Target, a family 2 G-protein coupled receptor protein from Percomorphaceae: MPTGHERKWTTLLLSVLVIINNQQVTASVLQSLITKRAEYWENCNRTLTTDALLKTGNYCRGAFDMFVCWPFSSPGNVSVPCPSYLPWIHEDGSRKAHRECLENGTWRQRENSSEPWRDDSECQEHHYFKDKEDEMLRQTALRLISVIGYSLS

Starting design, a 65-residue minibinder: DSDDDASIFMLAQMIIQIQKAINSLEYEEKKTGSPELKEQIKSLKGFLEWLKERYKRRLAEKAKQ

In silico complex, binder last:
Amino acid sequence: MPTGHERKWTTLLLSVLVIINNQQVTASVLQSLITKRAEYWENCNRTLTTDALLKTGNYCRGAFDMFVCWPFSSPGNVSVPCPSYLPWIHEDGSRKAHRECLENGTWRQRENSSEPWRDDSECQEHHYFKDKEDEMLRQTALRLISVIGYSLS
Amino acid sequence: DSDDDASIFMLAQMIIQIQKAINSLEYEEKKTGSPELKEQIKSLKGFLEWLKERYKRRLAEKAKQ
């Protein structure tokens, strides 16, 4: 009876600590993301305003597509770094988003849509959240071990 | 599959929290008429749509397993 009761309480404490830790990390990540995204958008607008005055000939118009900043571009494949405001994107610029600027100066469109086509497959979260979950579980277990060890000493 | 579950859960949490942030900003924008708040709300709504697309695709990927 005491062993089963203690196991229930230990399980509840671990569950509560995991929930609290996830909520705190999520709130902090979200605040940082919103702030970084606002800065990214401001930088994009500044760059696009400056570049708009310098372009002549056939080119695709630069724009912020609510995800990433596309520069004014000559025809061809256009690649930009995945946006740094995403927590799973390293600032080294190794992952890219892609568009295609057509020879007539228009962005290639999605099938059955007027929206520009975009390949953002490299910008996906991949294993980031699983890796974070594993790290959180490890950190929570270490905190619980420390609490138990401190109480016993 | 545990990778899909972790991503589905966390994307859903981000969507919920960004929707809450949008709702709070909309309340403040109604009170002040701030053009800066209007721009922030529009930007966050655009990002919310990107997240919703990621969420839908992760659900579809899990359903194929």

The binder's first helix lies against the target's Leu30 and Phe129. Its second runs past target Trp41, Arg37 and Tyr85 to Trp88 and Glu125. All structures and binding outcomes here are computed, not measured. Each mutant is compared with the working design, the best binder predicted so far.

## Mutant 1

Q: Binder Ser7 grazes target Glu125, His126 and Phe129. Is p.Ser7Ile predicted to bind more strongly or more weakly?

A: More strongly, and it becomes the working design. Ile7 packs against target Glu125, Tyr128 and Phe129, probably burying surface that serine leaves open. The helix also gains contacts with target Arg138, Ala141 and Leu142, while binder Asp3 loses others.

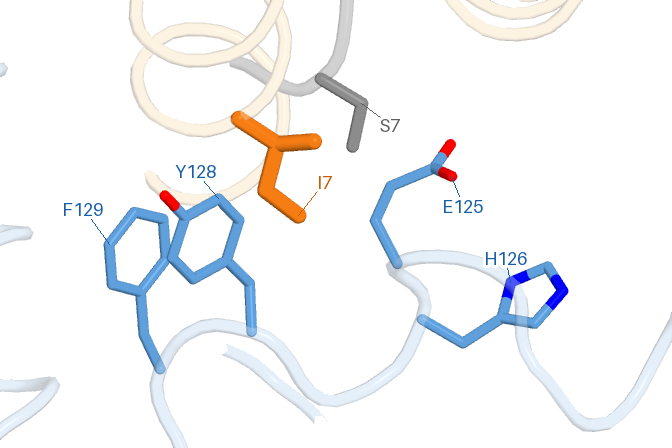
p.Ser7Ile beside target Glu125, His126, Tyr128 and Phe129, with the old side chain gray, the new one orange and target residues blue. These views use one predicted model apiece and draw its polar contacts as dashes; some don't hold up in repeat predictions, and the text doesn't count them.

## Mutant 2

Q: Binder Gln40 rests on target Trp41, while Glu49 has no steady partner. Should p.Gln40Glu with p.Glu49Lys bind worse?

A: No, it should bind better, and both carry forward. Glu40 stays on Trp41, and Lys49 brushes target Glu115. Replacing like charges with opposite ones there may help, but neither substitution is tested alone.

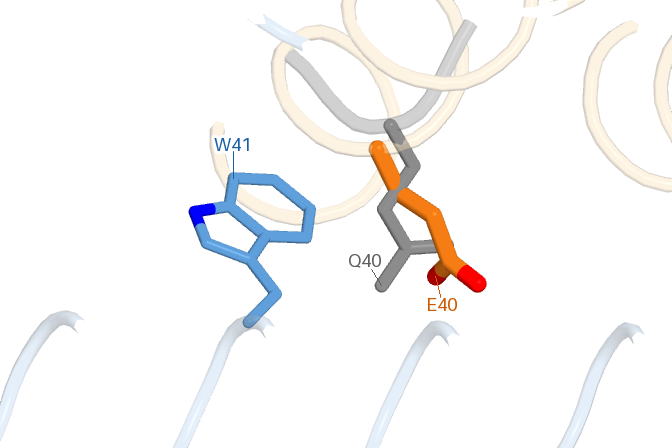
p.Gln40Glu beside target Trp41.

## Mutant 3

Q: Binder Leu11 touches target Glu125, and Lys42 touches target Met66. Does p.Leu11Asp with p.Lys42Glu undermine predicted binding?

A: Yes, severely, leaving no reliable pose. Aspartate may be costly to bury beside acidic Glu125, though Glu42 could also contribute.

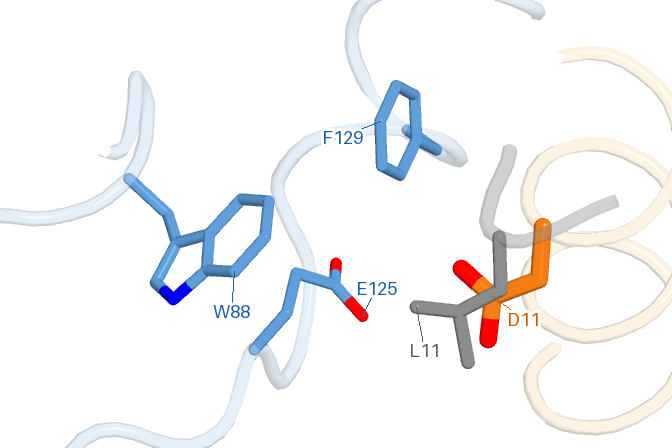
p.Leu11Asp with target Trp88, Glu125 and Phe129.

## Mutant 4

Q: Binder Ile18 sits against target Ile34. Is p.Ile18Trp a stronger or weaker predicted binder?

A: Weaker. Trp18 reaches target Leu33, Ile34 and Arg37, but binder Glu39 and Glu40 lose target Trp41. The bulky ring may nudge the second helix away.

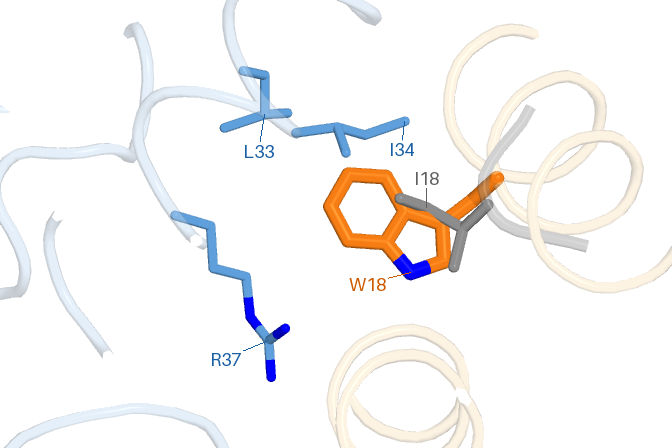
p.Ile18Trp with target Leu33, Ile34 and Arg37.

## Mutant 5

Q: Binder Glu39 and Glu40 contact target Trp41, Phe47 meets target Arg37, Tyr85 and Leu86, and Lys49 skims target Glu115. Should combining p.Glu39Asn, p.Glu40Lys, p.Phe47Met and p.Lys49Gln worsen binding?

A: Yes, it should be far worse. Met47 loses Leu86, Asn39 only grazes Trp41, and Lys40 and Gln49 lack steady partners. Methionine may fill the aromatic ring's space poorly, but the four effects cannot be separated.

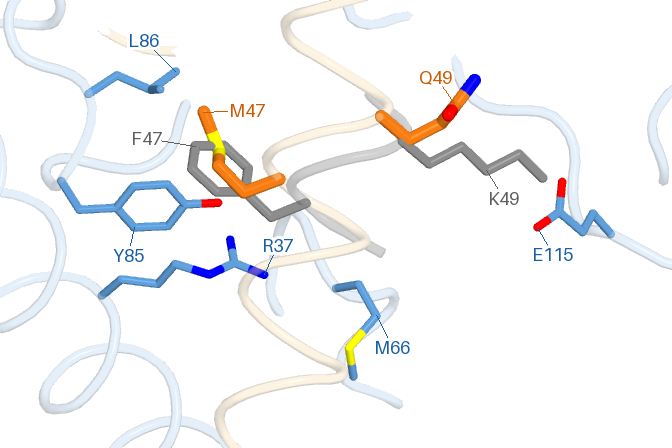
p.Phe47Met and p.Lys49Gln with target Arg37, Tyr85, Leu86 and Glu115.

## Mutant 6

Q: In the working design, binder Ile7 lies against target Glu125 and His126. Does p.Ile7Met undermine predicted binding?

A: No, it keeps pace, and Ile7 stays. Met7 contacts target Trp88, Glu125 and Phe129, suggesting that either medium-sized hydrophobic side chain can fill this space.

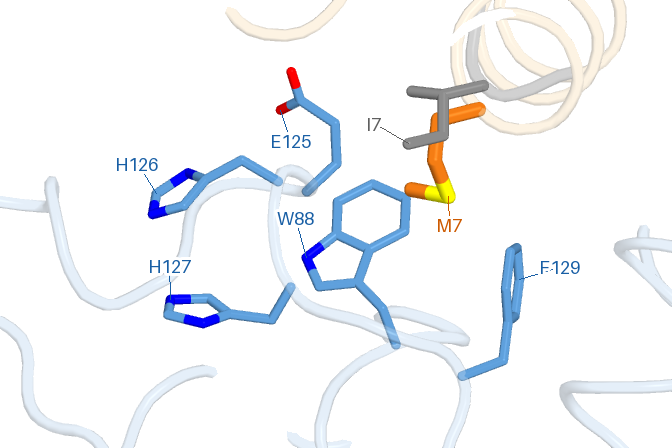
p.Ile7Met with target Trp88, Glu125, His126 and Phe129.

## Mutant 7

Q: Binder Leu11 rests against target Glu125. Is p.Leu11Lys expected to be stronger or weaker?

A: Much weaker, with no dependable pose. Although lysine could pair with Glu125, mutants with either charge here fare badly, suggesting that the position needs nonpolar packing.

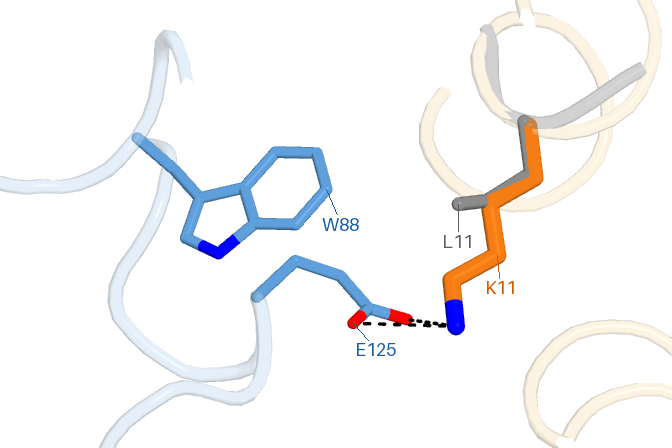
p.Leu11Lys with target Trp88 and Glu125.

## Mutant 8

Q: Binder Ala21 just reaches target Ile34, and Glu39 leans on target Trp41. Should p.Ala21Arg with p.Glu39Ala bind worse?

A: No, it should bind about the same, and neither is adopted. Arg21 finds no steady partner. Ala39 still touches Trp41, so that contact apparently needs no charge.

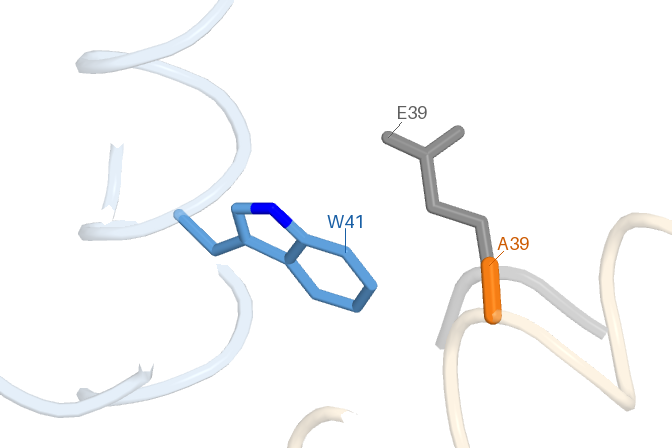
p.Glu39Ala beside target Trp41.

## Mutant 9

Q: Binder Ser2 grazes target Leu142, and Met10 contacts target Phe129 and Leu137. Binder Ser43 hydrogen-bonds to target Arg37 and touches Trp41, while Phe47 meets target Arg37, Tyr85 and Leu86. Do p.Ser2Thr, p.Met10Leu, p.Ser43Glu and p.Phe47Val together undermine predicted binding?

A: Yes, badly, and no credible pose emerges. Valine may leave a cavity where the ring was, though the other substitutions could share responsibility.

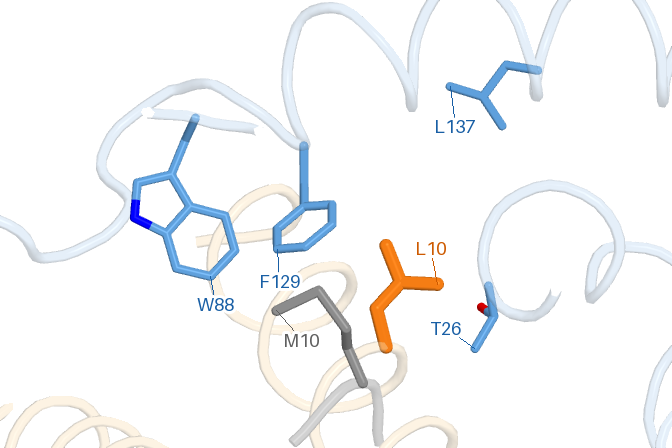
p.Met10Leu with target Thr26, Trp88, Phe129 and Leu137.

## Mutant 10

Q: Binder Phe47 nestles among target Arg37, Tyr85 and Leu86. Is p.Phe47Glu alone a stronger or weaker predicted binder?

A: Far weaker, without a reliable pose. A possible salt bridge to Arg37 seems a poor exchange for a ring that buries nonpolar surface.

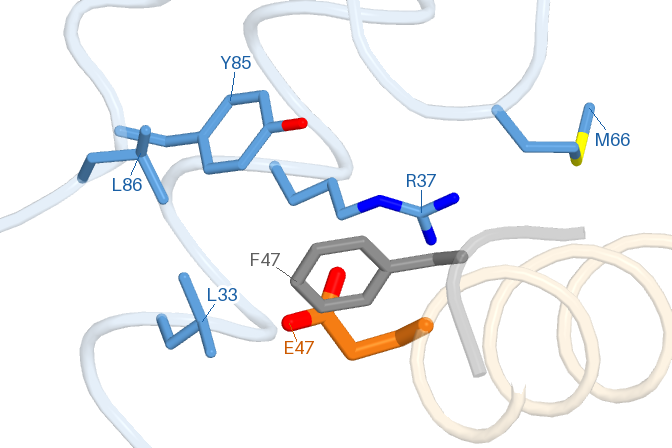
p.Phe47Glu with target Leu33, Arg37, Tyr85 and Leu86.

## Mutant 11

Q: Binder Ser2 brushes target Leu142, and Glu39 touches target Trp41. Should p.Ser2Thr with p.Glu39Val worsen binding?

A: No, it should be about level, so the working design stands. Both contacts persist, suggesting tolerant positions at the interface's edges.

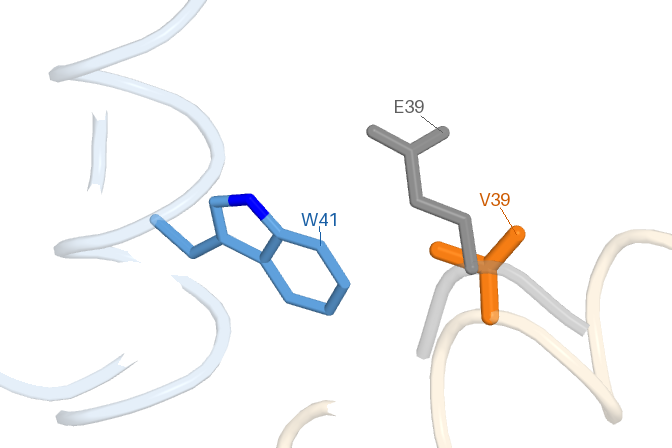
p.Glu39Val beside target Trp41.

## Mutant 12

Q: Binder Ile18 contacts target Ile34, and Phe47 contacts target Arg37, Tyr85 and Leu86. Does p.Ile18Phe with p.Phe47Ser undermine predicted binding?

A: Yes, greatly, and the pose becomes uncertain. Serine probably leaves a gap at 47, and a ring at 18 may add crowding, as inferred for tryptophan.

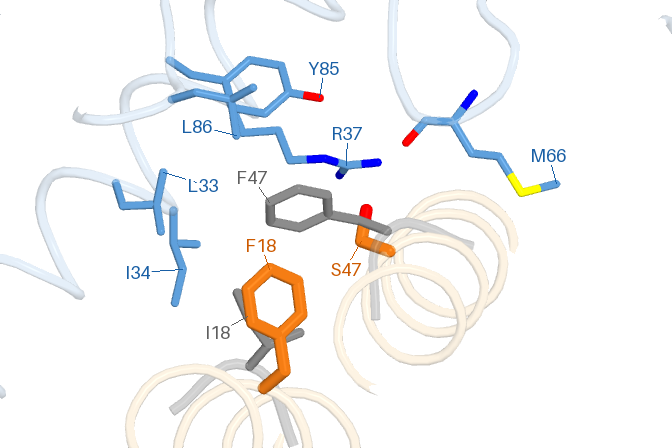
p.Phe47Ser and p.Ile18Phe, laid onto the working design's pose, with target Ile34, Arg37, Tyr85 and Leu86.

## Mutant 13

Q: Binder Met14 lies against target Leu30, Leu33 and Trp88, and Phe47 against target Arg37, Tyr85 and Leu86. Is p.Met14Arg with p.Phe47Leu predicted to be stronger or weaker?

A: Much weaker, with no trustworthy pose. Arginine would bring charge into a hydrophobic patch, and leucine lacks phenylalanine's flat face. Either could be responsible.

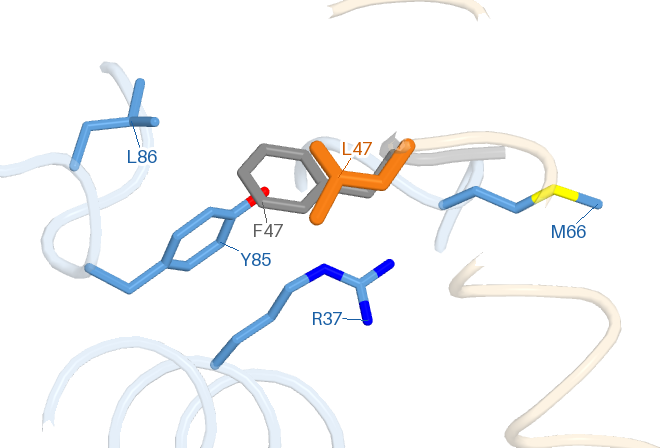
p.Phe47Leu, laid onto the working design's pose, with target Arg37, Met66, Tyr85 and Leu86.

## Mutant 14

Q: Binder Ser2 and Ala21 graze target Leu142 and Ile34 respectively, Gln17 touches target Leu30, and Arg57 has no steady partner. Should combining p.Ser2Pro, p.Gln17Ala, p.Ala21Arg and p.Arg57Tyr worsen binding?

A: No, it should bind better, and all four enter the working design. Pro2 settles on Leu142, Ala17 keeps Leu30, Arg21 rests on Ile34, and Tyr57 brushes target His126. Binder Leu11 gains target Trp88, and Gln13 gains Leu30, though Ile18 loses Ile34. Helix-favoring alanine may allow a closer fit, but this mutant cannot apportion credit.

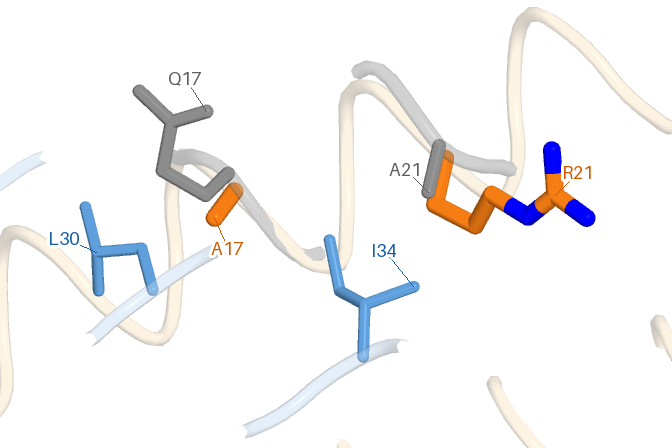
p.Gln17Ala and p.Ala21Arg with target Leu30 and Ile34.

## Mutant 15

Q: Binder Pro2 sits on target Leu142. Does the reversal p.Pro2Ser undermine predicted binding?

A: No, it holds level, and Pro2 stays. Ser2 keeps Leu142 and hydrogen-bonds to target Arg138, so proline seems unnecessary for the preceding gain.

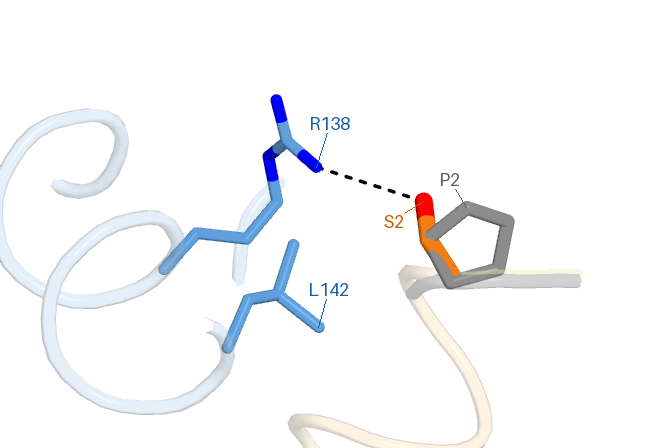
p.Pro2Ser with target Arg138 and Leu142.

## Mutant 16

Q: Binder Ile7 contacts target Glu125, Tyr128 and Phe129, while Arg58 forms a salt bridge with Glu125 and a hydrogen bond with target His126. Is p.Ile7Tyr with p.Arg58Ala a stronger or weaker predicted binder?

A: Weaker. Tyr7 meets target Trp88 and His126 instead, Ala58 makes no steady contact, and binder Pro2, Ala6 and Met10 each lose a partner. An oversized ring, the missing salt bridge, or both could explain it.

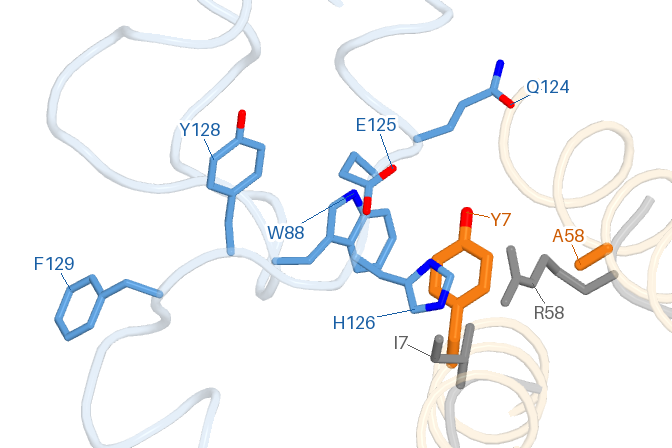
p.Ile7Tyr and p.Arg58Ala with target Trp88, Glu125, His126, Tyr128 and Phe129.

## Mutant 17

Q: Binder Ala17 touches target Leu30, Glu40 touches target Trp41, Ser43 hydrogen-bonds to target Arg37, and Gly46 skims target Met66. Should p.Ala17Trp, p.Glu40Val, p.Ser43Glu and p.Gly46Phe together bind worse?

A: Yes, they should bind far worse. Glu43 forms a salt bridge with Arg37, Phe46 packs against Met66, and Trp17 adds target Ala27. However, Val40 only grazes Trp41, and binder Pro2, Leu11 and Gln13 lose contacts. The added bulk may unseat the first helix.

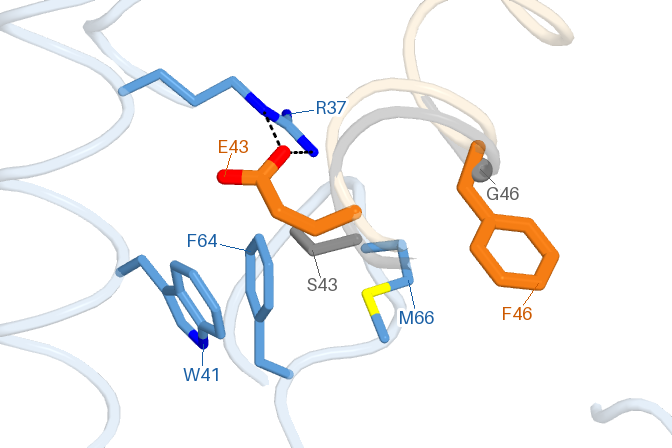
p.Ser43Glu and p.Gly46Phe with target Arg37, Trp41, Phe64 and Met66.

## Mutant 18

Q: Binder Gln13 rests on target Leu30. Does p.Gln13Leu undermine predicted binding?

A: No, it performs about equally, and Gln13 stays. Leu13 keeps Leu30 and adds target Thr26, which binder Met10 loses, perhaps an even trade.

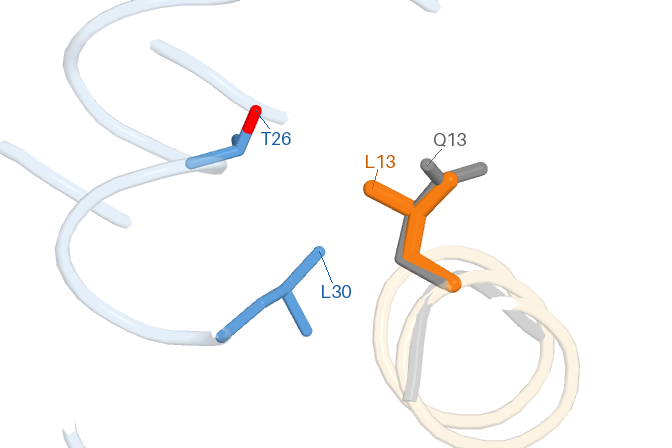
p.Gln13Leu with target Thr26 and Leu30.

## The final design

Mutant 14 is the best overall, with a confidently modelled interface and far better predicted binding than the start. It carries p.Ser2Pro, p.Ser7Ile, p.Gln17Ala, p.Ala21Arg, p.Gln40Glu, p.Glu49Lys and p.Arg57Tyr.

Final sequence: DPDDDAIIFMLAQMIIAIQKRINSLEYEEKKTGSPELKEEIKSLKGFLKWLKERYKYRLAEKAKQ

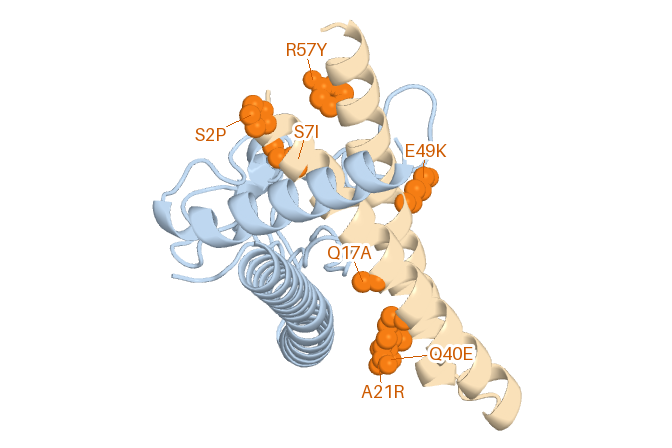
The whole final complex, target pale blue and binder pale orange, with side chains that differ from the start as orange spheres.

## What the target wants

The predictions favor a hydrophobic face on the binder's first helix: isoleucine or methionine at 7 near target Phe129, leucine at 11 against target Trp88 and Glu125, and the existing Met10 and Met14 beside them.

On the second helix, they favor phenylalanine at 47, among target Leu33, Arg37, Tyr85 and Leu86. Every mutant replacing it fares far worse, although only glutamate is tested alone. The final model also keeps binder Ser43 hydrogen-bonded to target Arg37, Trp50 against target Phe67, Leu86 and Trp88, and Arg54 and Arg58 paired with target Glu125, though none is tested individually.

Binder positions 2, 13 and 39 appear tolerant. The predictions argue against charge at 11 or 47 and tryptophan at 18 and, less certainly, against charge at 14 and large rings at 7, 17 or 46. New local contacts can come at the cost of packing elsewhere.